The surface of Mycobacterium tuberculosis putative lipoprotein LppA covered by this nanobody ran from an exposed loop leucine, past a short helix with aspartates nearby, to a set of strands and loops bearing both charged and hydrophobic side chains. Every structure and binding outcome described here was predicted by computation, and none was measured.

Target sequence: CTMDHNPDTSRRLTGEQKIQLIDSMRNKGSYEAARERLTATARIIADRVSAAIPGQTWKFDDDPNIQQSDRNGALCDKLTADIARRPIANSVMFGATFSAEDFKIAANIVREEAAKYGATTESSLFNESAKRDYDVQGNGYEFRLLQIKFATLNITGDCFLLQKVLDLPAGQLPPEPPIWPTTSTPH

Starting nanobody sequence: QVQLQESGGGLVQPGGSLRLSCAASGFHLENYLMYWVRQAPEKGLEWVSVIDRYGKLIYYADSVKGRFTVSRDNAKNTLYLQMNSLKPEDAAQYYCAKRGTGPSGKSSLVRGQGTQVTVSS

Modelled complex:
Amino acid sequence: CTMDHNPDTSRRLTGEQKIQLIDSMRNKGSYEAARERLTATARIIADRVSAAIPGQTWKFDDDPNIQQSDRNGALCDKLTADIARRPIANSVMFGATFSAEDFKIAANIVREEAAKYGATTESSLFNESAKRDYDVQGNGYEFRLLQIKFATLNITGDCFLLQKVLDLPAGQLPPEPPIWPTTSTPH
Amino acid sequence: QVQLQESGGGLVQPGGSLRLSCAASGFHLENYLMYWVRQAPEKGLEWVSVIDRYGKLIYYADSVKGRFTVSRDNAKNTLYLQMNSLKPEDAAQYYCAKRGTGPSGKSSLVRGQGTQVTVSS
């Protein structure tokens, strides 16, 4: 197989290209709204899994460091974190590991909910009795159900602009200076 | 350009130690759950270890547990595998990996060229 050289994903943008990228993303909504939506989806999945599997419970991970990391989200390829971020839903921890049969039930629930985001490309790396994973990706989203010592659900979304960036008029941020300065922007 | 570059392999005697490195470029290692996998001649890929982005989920295949230690240095964009008490059955090409979308847009395992570990007396 070829080395994974995704051309242009690491290429630095000119200021004009950055403005064009930002402006193209404005109709997607904000990072903050996207993160709330993904966390709601995580809750729906976890509730459905627990309802389908007697005795299974779940909670959002209550480790403050994980909570903060999830709130910060992941980094975008072409935009800095002060402009855009990839939302990460609050991490789900299940109360018990899944049997092989129950893991298939949980994975099917993940598949169904992920499809609503356009995430339909499935994969698995582990297929042992106590160690399992299920990953589905698409449209910039990744849903992962992972069980080794305990079972977790993590959802990462595509890149979205921060609300504060959306609140600015088109054609601003980052300012590579236009021929004339804007009067409303410090740069 | 997304790249992973494994290094640190070599020839060691049984019981010896090696430290593998995996340098990432073109992407932020800290965003990703990372894997070590290995492949012996005429065998499929075998997962060895996984470490999540938080460093909270760290797991090893039963065959290496207690002998191998995975770690990450996100500031250096580098993943490590410390291998102690090496056995002949550990001989393989070792790869670091992440999940991603390959050139065709399909989900795939993104890995480097690998580094060879050979264990013989």
């Amino acid at each position: 197989c070829t080395m994974d050289h995704n051309p242009d994903t690491s290429r630095r943008l000119t200021g004009e290209q950055k403005i064009q990228l930002i402006d193209s993303m404005r109709n997607k909504g904000s990072y903050e709204a996207a993160r709330e939506r993904l966390t709601a989806t995580a809750r729906i999945i976890a509730d459905r899994v627990s309802a389908a599997i007697p005795g299974q419970t779940w909670k959002f991970d209550d480790d403050p460091n994980i909570q903060q990391s999830d709130r910060n989200g992941a980094l975008c390829d072409k935009l800095t974190a002060d402009i855009a971020r990839r939302p990460i839903a609050n991490s789900v921890m299940f109360g018990a590991t899944f049997s092989a049969e129950d893991f298939k039930i949980a994975a099917n629930i993940v598949r169904e909910e992920a499809a609503k985001y356009g995430a339909t490309t499935e994969s698995s790396l582990f297929n042992e009795s106590a160690k399992r994973d299920y990953d589905v990706q698409g449209n910039g989203y990744e849903f992962r159900l992972l069980q080794i010592k305990f079972a977790t659900l993590n959802i990462t979304g595509d890149c979205f602009l921060l609300q504060k960036v959306l609140d600015l008029p088109a054609g601003q941020l980052p300012p590579e200076p236009p021929i004339w300065p804007t009067t409303s922007t410090p740069h | 350009q997304v790249q992973l570059q494994e290094s640190g392999g070599g020839l060691v005697q049984p019981g010896g130690s090696l430290r593998l490195s995996c340098a990432a470029s073109g992407f932020h290692l800290e965003n990703y759950l990372m894997y070590w996998v290995r492949q012996a001649p005429e065998k499929g890929l075998e997962w060895v270890s996984v470490i999540d982005r938080y460093g909270k989920l760290i797991y090893y295949a039963d065959s290496v547990k207690g002998r191998f230690t995975v770690s990450r240095d996100n500031a250096k964009n580098t993943l490590y595998l410390q291998m102690n008490s090496l056995k002949p059955e550990d001989a393989a090409q070792y790869y670091c990996a992440k999940r991603g979308t390959g050139p065709s847009g399909k989900s795939s395992l993104v890995r480097g060229q690998g580094t060879q570990v050979t264990v013989s007396s």

Residues are numbered sequentially along each chain, not by an antibody scheme. All mutations were in the binder, and each variant was compared with its parent, the best design up to that point.

L57R replaced a CDR2 leucine that rested against target Phe150. Predicted binding was essentially unchanged, and the mutation was not kept. Arg57 formed a salt bridge with target Asp61, but the pose shifted and binder Arg53 lost its contacts with target Ser69 and Ile88, so gains and losses may have cancelled.

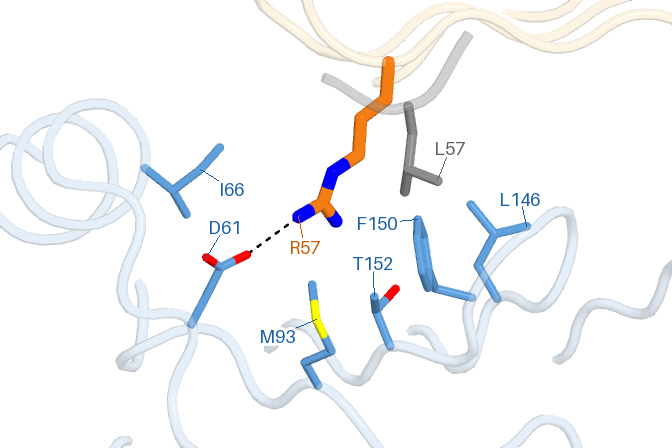
L57R, with the old side chain in gray, the new one in orange and target residues, including Asp61, Ile66 and Phe150, in blue. In every panel, a dashed line is a polar contact in that particular model; the text goes by what most predictions agree on, which may be fewer bonds.

R99N shortened a CDR3 arginine that formed salt bridges with target Asp133 and Asp135, hydrogen-bonded to Ser123 and touched Leu125. The mutation was computed to be neutral and was set aside. Asn99 engaged only Asp135, while in a shifted pose binder His28 reached target Trp180 and Pro181. The arginine's salt bridges may have contributed little net benefit, or the new contacts may have compensated.

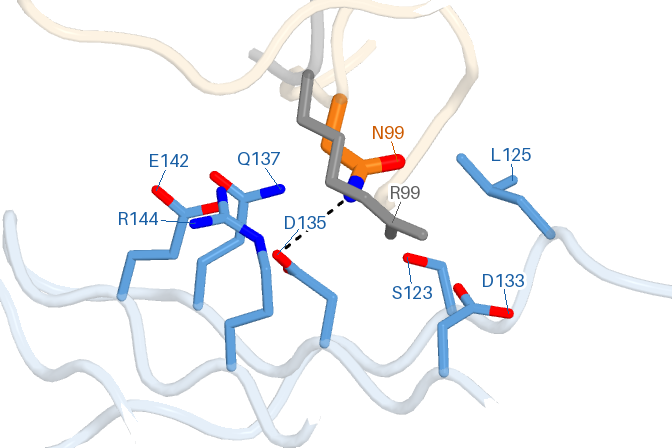
R99N beside target Ser123, Leu125, Asp133 and Asp135.

K56Y exchanged a CDR2 lysine that paired with target Asp61 and lay against Ile66. It was predicted to improve binding, and this variant became the parent. Tyr56 packed against Asn65 and Ile66 of the target helix, and a change in pose brought binder Arg53 to target Gly73 and Ala74. A ring may cover this helix better than a flexible charged chain, although the repositioning could also have helped.

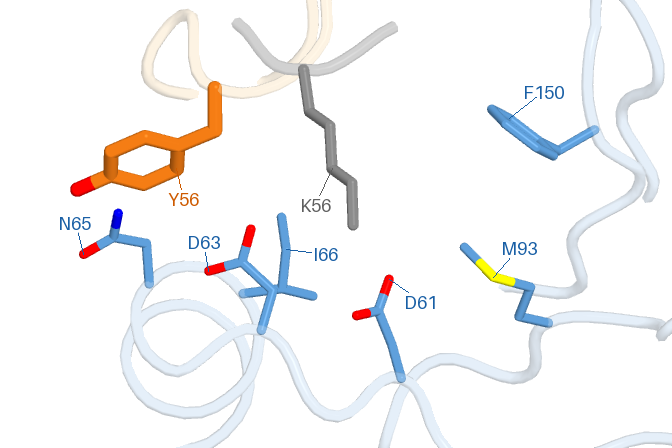
K56Y beside target Asp61, Asn65 and Ile66.

D52S altered a CDR2 aspartate that only grazed target Ile66. Expected affinity stayed about the same, and the parent was retained. Ser52 had no persistent contact with the target, suggesting that this position contributed little directly.

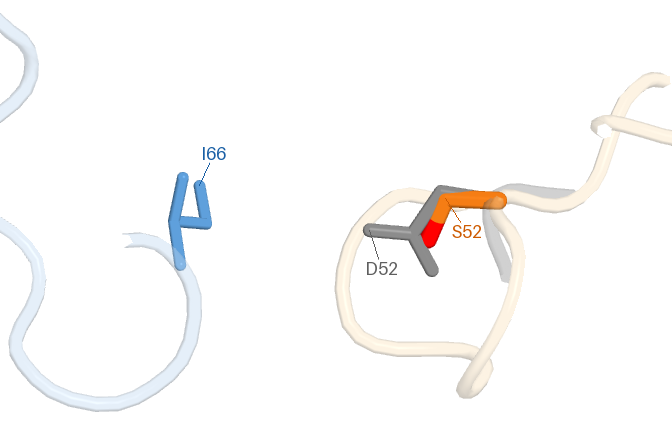
D52S with target Ile66.

E30R and L57R were introduced together, replacing a CDR1 glutamate next to target Leu75 and the CDR2 leucine, which now touched target Ile66. The pair was expected to enhance affinity, and both mutations were carried forward. Arg30 stayed against Leu75, while Arg57 formed salt bridges with target Asp61 and Asp63. Added positive charge plausibly suited this acidic loop. However, L57R alone had been neutral in the starting design and E30R was not tested alone, so neither could be given the credit.

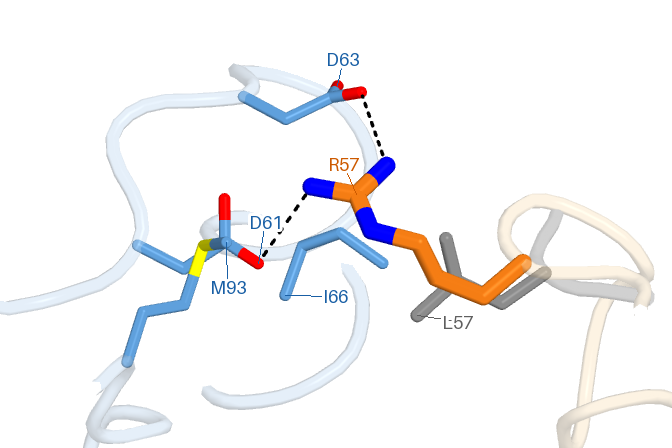
L57R beside target Asp61, Asp63 and Ile66.

G55R placed a long side chain at a CDR2 glycine that had no stable target contact. This mutation was computed to be unfavorable and was dropped. Arg55 found no partner either, and binder Arg53 and Arg57 lost their links to target Ser69 and Asp63, respectively. Glycine permits backbone angles that other residues resist, so its replacement may have disturbed the loop.

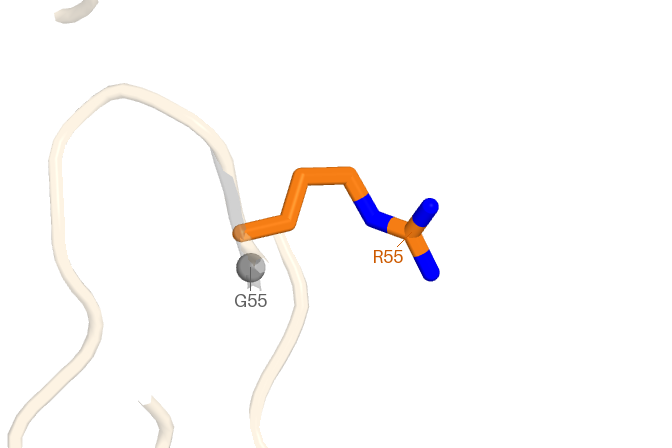
G55R, with no target residue near enough to be drawn.

S108L changed a CDR3 serine that made no lasting contact in this parent. No appreciable change in binding was predicted, and serine was kept. Leu108 also failed to settle on the target, so its added hydrophobic surface probably went unused.

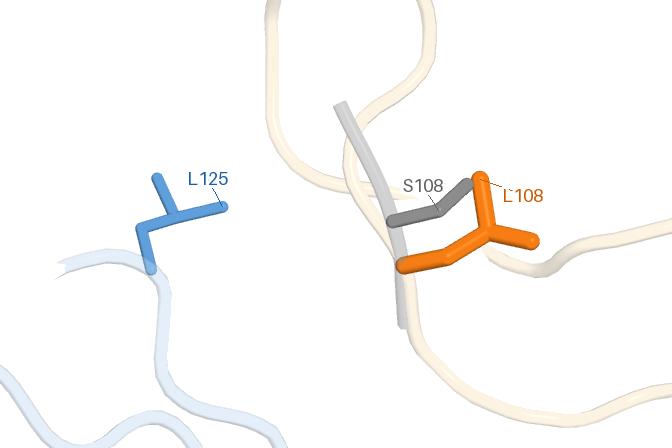
S108L with target Leu125.

R30I and Y54S replaced the CDR1 arginine lying against target Leu75 and a CDR2 tyrosine lying against target Ser69. The variant was computed to be on a par with the parent and was not adopted. Ile30 preserved the Leu75 contact, whereas Ser54 only brushed the helix. Neither original side chain appeared essential, although opposing effects could have been hidden within the pair.

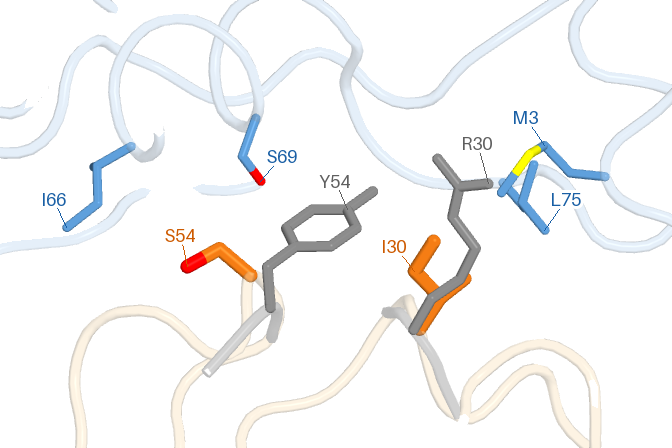
R30I and Y54S with target Ile66, Ser69 and Leu75.

R53Y substituted a CDR2 arginine that hydrogen-bonded to target Ser69 and touched Ile88. It was predicted to impair binding, so arginine remained. Tyr53 kept the Ile88 contact and hydrogen-bonded to target Arg144 and Thr156, but binder Tyr56, Arg57 and Arg99 lost contacts with target Ile66, Asp63 and Leu125, respectively. Accommodating the rigid ring may have cost more across the interface than its hydrogen bonds returned.

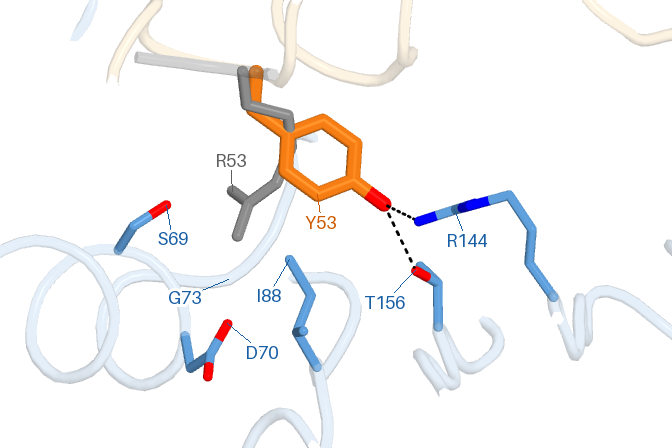
R53Y among target Ser69, Ile88, Arg144 and Thr156.

Y56H put a smaller ring in place of the tyrosine that covered target Asn65 and Ile66. Predicted affinity was similar, and the parent stood. His56 touched the same residues, consistent with either ring being able to cover this part of the helix.

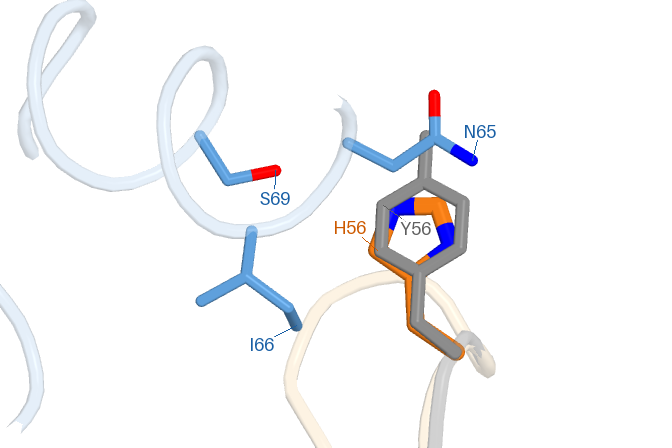
Y56H beside target Asn65, Ile66 and Ser69.

Y56I replaced the same tyrosine on target Asn65 and Ile66 with a branched aliphatic residue. The mutation was expected to reduce affinity and was not retained. Ile56 maintained those contacts, but binder Tyr35 left target Leu125 and binder Arg53 lost its hydrogen bond to target Ser69. That bond had also disappeared without penalty in Y56H, and the local contacts did not explain the difference.

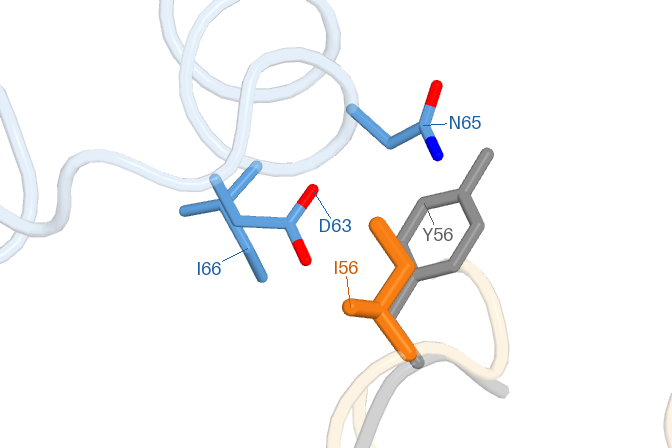
Y56I beside target Asp63, Asn65 and Ile66.

R99H exchanged the CDR3 arginine that paired with target Asp133 and Asp135 and contacted Ser123 and Leu125. It was predicted to improve binding greatly, and the variant became the new parent. His99 hydrogen-bonded to target Ser123 and Asp133, nestled against Ser123, Ser124, Leu125 and Asp135, and bonded through its backbone to Gln137. A compact polar ring probably fitted this site more closely than the long arginine. Shortening the side chain or removing its charge seemed insufficient, since asparagine had brought no gain.

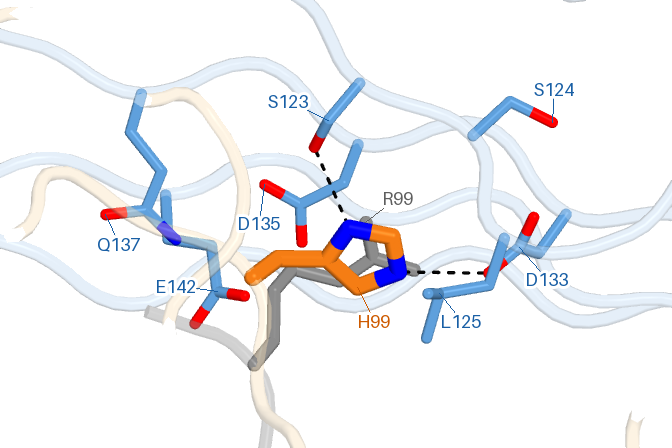
R99H among target Ser123, Ser124, Leu125, Asp133, Asp135 and Gln137.

H28Y and L33A were combined in CDR1, where His28 hydrogen-bonded to target Asn6 and the Cys76 backbone and touched Leu75, and Leu33 rested on target Arg144. The combination was computed to be unfavorable and was discarded. Tyr28 bonded to target Asn6 and Asp8 but not Cys76, Ala33 scarcely reached Arg144, and the salt bridge between binder Asp62 and target Lys131 disappeared. Either the lost backbone bond or the lost leucine packing could have been responsible.

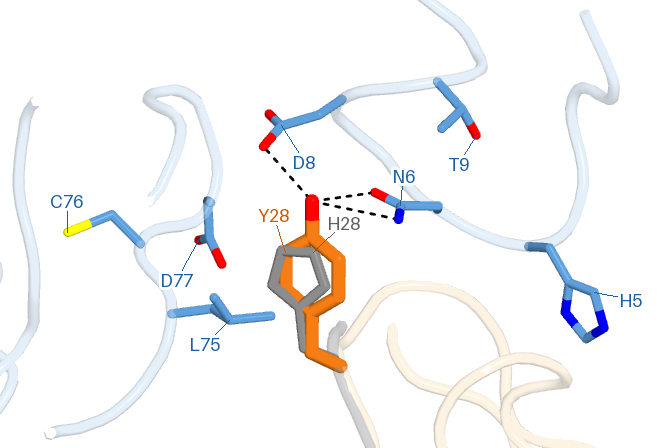
H28Y beside target Asn6, Asp8, Leu75 and Cys76.

Y59I replaced a CDR2 tyrosine that lay across target Ile148 and Lys149. Binding was predicted to be impaired, and tyrosine was kept. Ile59 contacted the same residues, but salt bridges from binder Arg57 to target Asp63 and from binder Asp62 to target Lys131 were lost. The broad ring may have helped hold this edge of the interface in register.

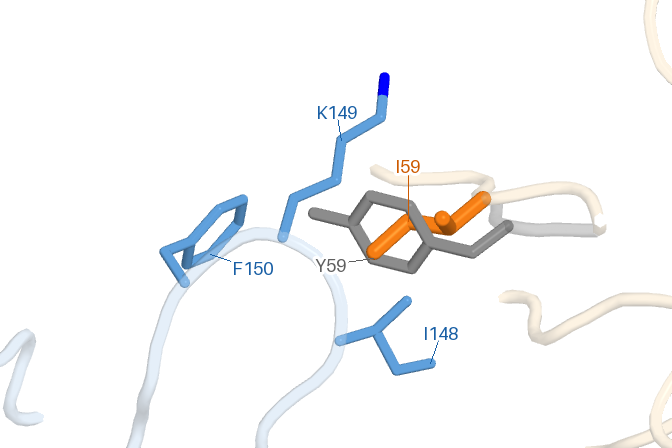
Y59I beside target Ile148, Lys149 and Phe150.

H28W and Y56D altered the histidine that contacted target Asn6, Leu75 and Cys76 and the tyrosine on target Asn65 and Ile66. Together they were expected to reduce affinity, and neither was kept. Trp28 spread over the target's N-terminal segment while retaining the Cys76 bond, and Asp56 touched only Ile66. A carboxylate near target Asp61 and Asp63 may have been repelled, but a penalty from the bulky tryptophan could not be excluded.

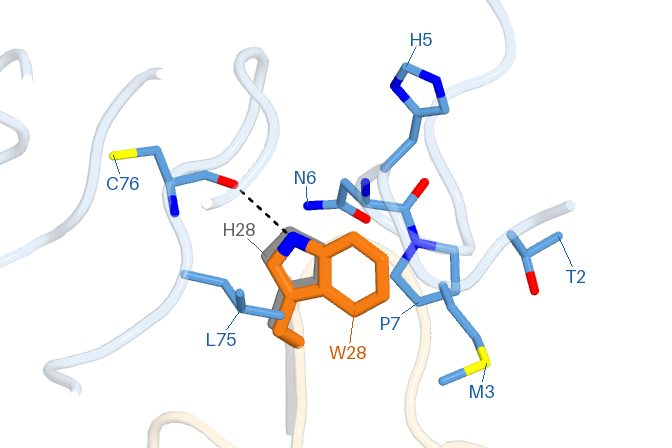
H28W with target Met3, His5, Asn6, Pro7, Leu75 and Cys76.

R30I and H99Y replaced the arginine on target Leu75 and the histidine bonded to target Ser123, Asp133 and Gln137. This variant was computed to be slightly unfavorable, leaving the parent in place. Ile30 still touched Leu75. In a shifted pose, Tyr99 bonded to Asp133 and reached target Arg144 but lacked the Ser123 and Gln137 bonds. The larger ring may have fitted a little less well, although its effect was not isolated.

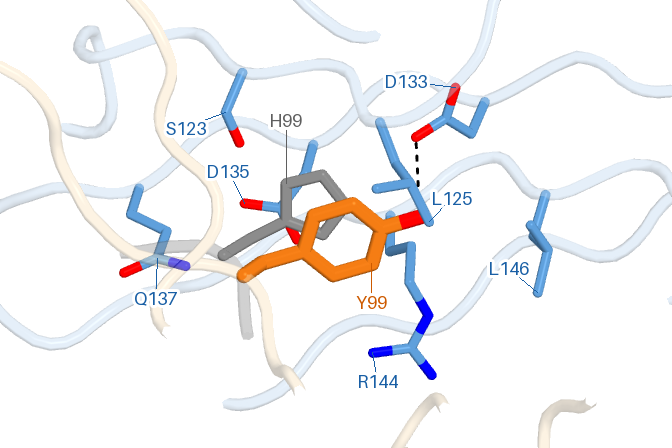
H99Y among target Ser123, Leu125, Asp133, Asp135 and Arg144.

Y56I was then made in the parent carrying His99, again removing the tyrosine from target Asn65 and Ile66. This time predicted binding hardly changed, and the parent was retained. Ile56 held both helix contacts, while binder Tyr35 lost its packing against target Phe126. The cost of isoleucine apparently depended on the rest of the interface, and a better anchored CDR3 may have buffered it.

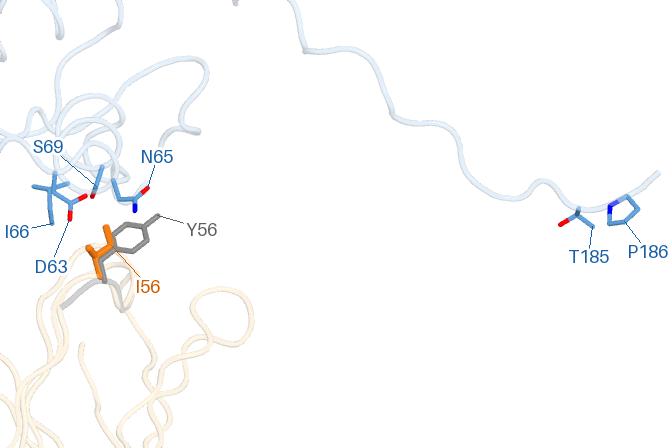
Y56I with target Asp63, Asn65, Ile66 and Ser69.

R57Y exchanged the CDR2 arginine that paired with target Asp61 and Asp63 and leaned on Ile66. It was expected to leave affinity about the same and was not adopted. Tyr57 hydrogen-bonded to Asp61 and lay against target Ile66 and Phe150, so aromatic packing may have made up for the salt bridges.

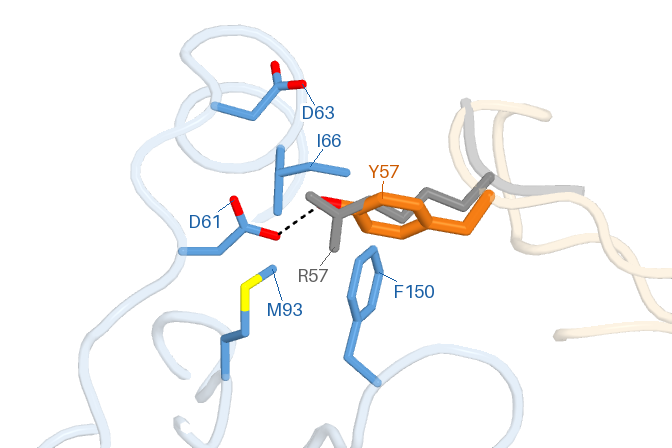
R57Y beside target Asp61, Asp63, Ile66 and Phe150.

The best design overall carried E30R, K56Y, L57R and R99H. It was predicted to bind far better than the starting nanobody, and its interface was modelled with confidence.

Final nanobody sequence: QVQLQESGGGLVQPGGSLRLSCAASGFHLRNYLMYWVRQAPEKGLEWVSVIDRYGYRIYYADSVKGRFTVSRDNAKNTLYLQMNSLKPEDAAQYYCAKHGTGPSGKSSLVRGQGTQVTVSS

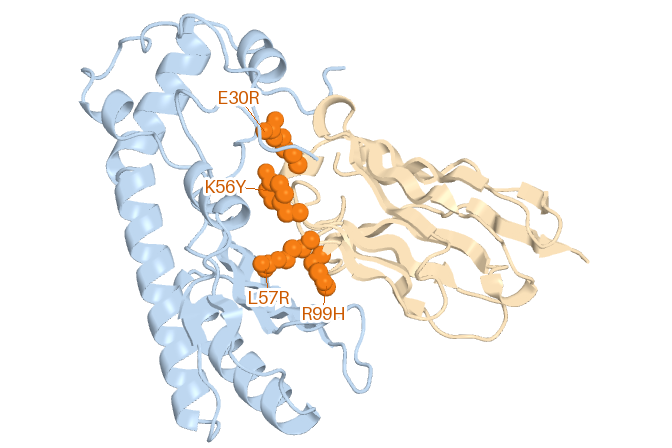
The final complex, with the target in pale blue, the binder in pale orange and the side chains that differ from the start as orange spheres.

Against this surface, the predictions most strongly favored histidine at binder position 99, where a compact ring could both pack and hydrogen-bond among target Ser123, Leu125, Asp133 and Asp135. At position 56, they favored tyrosine over lysine on the target helix, with histidine comparable and isoleucine tolerated only in the parent carrying His99. Arginines at positions 30 and 57 were favored as a pair, although neither charge appeared indispensable: position 57 also accepted tyrosine beside target Asp61, and every residue tried at position 30 reached target Leu75.

The predictions also favored keeping binder Arg53, Gly55 and Tyr59 and, less certainly, His28 and Leu33, which were changed only in double mutants. Binder Tyr35, Trp47 and Leu109 covered the hydrophobic patch at target Leu125 and Phe126 but were never varied. Changes to avoid were tyrosine at position 53, arginine at 55, isoleucine at 59 and possibly an acidic residue at 56, while extra hydrophobic bulk at 108 offered no predicted gain. Overall, the predictions favored side chains that fitted their site without dislodging contacts elsewhere, and a salt bridge alone was a poor guide to the outcome.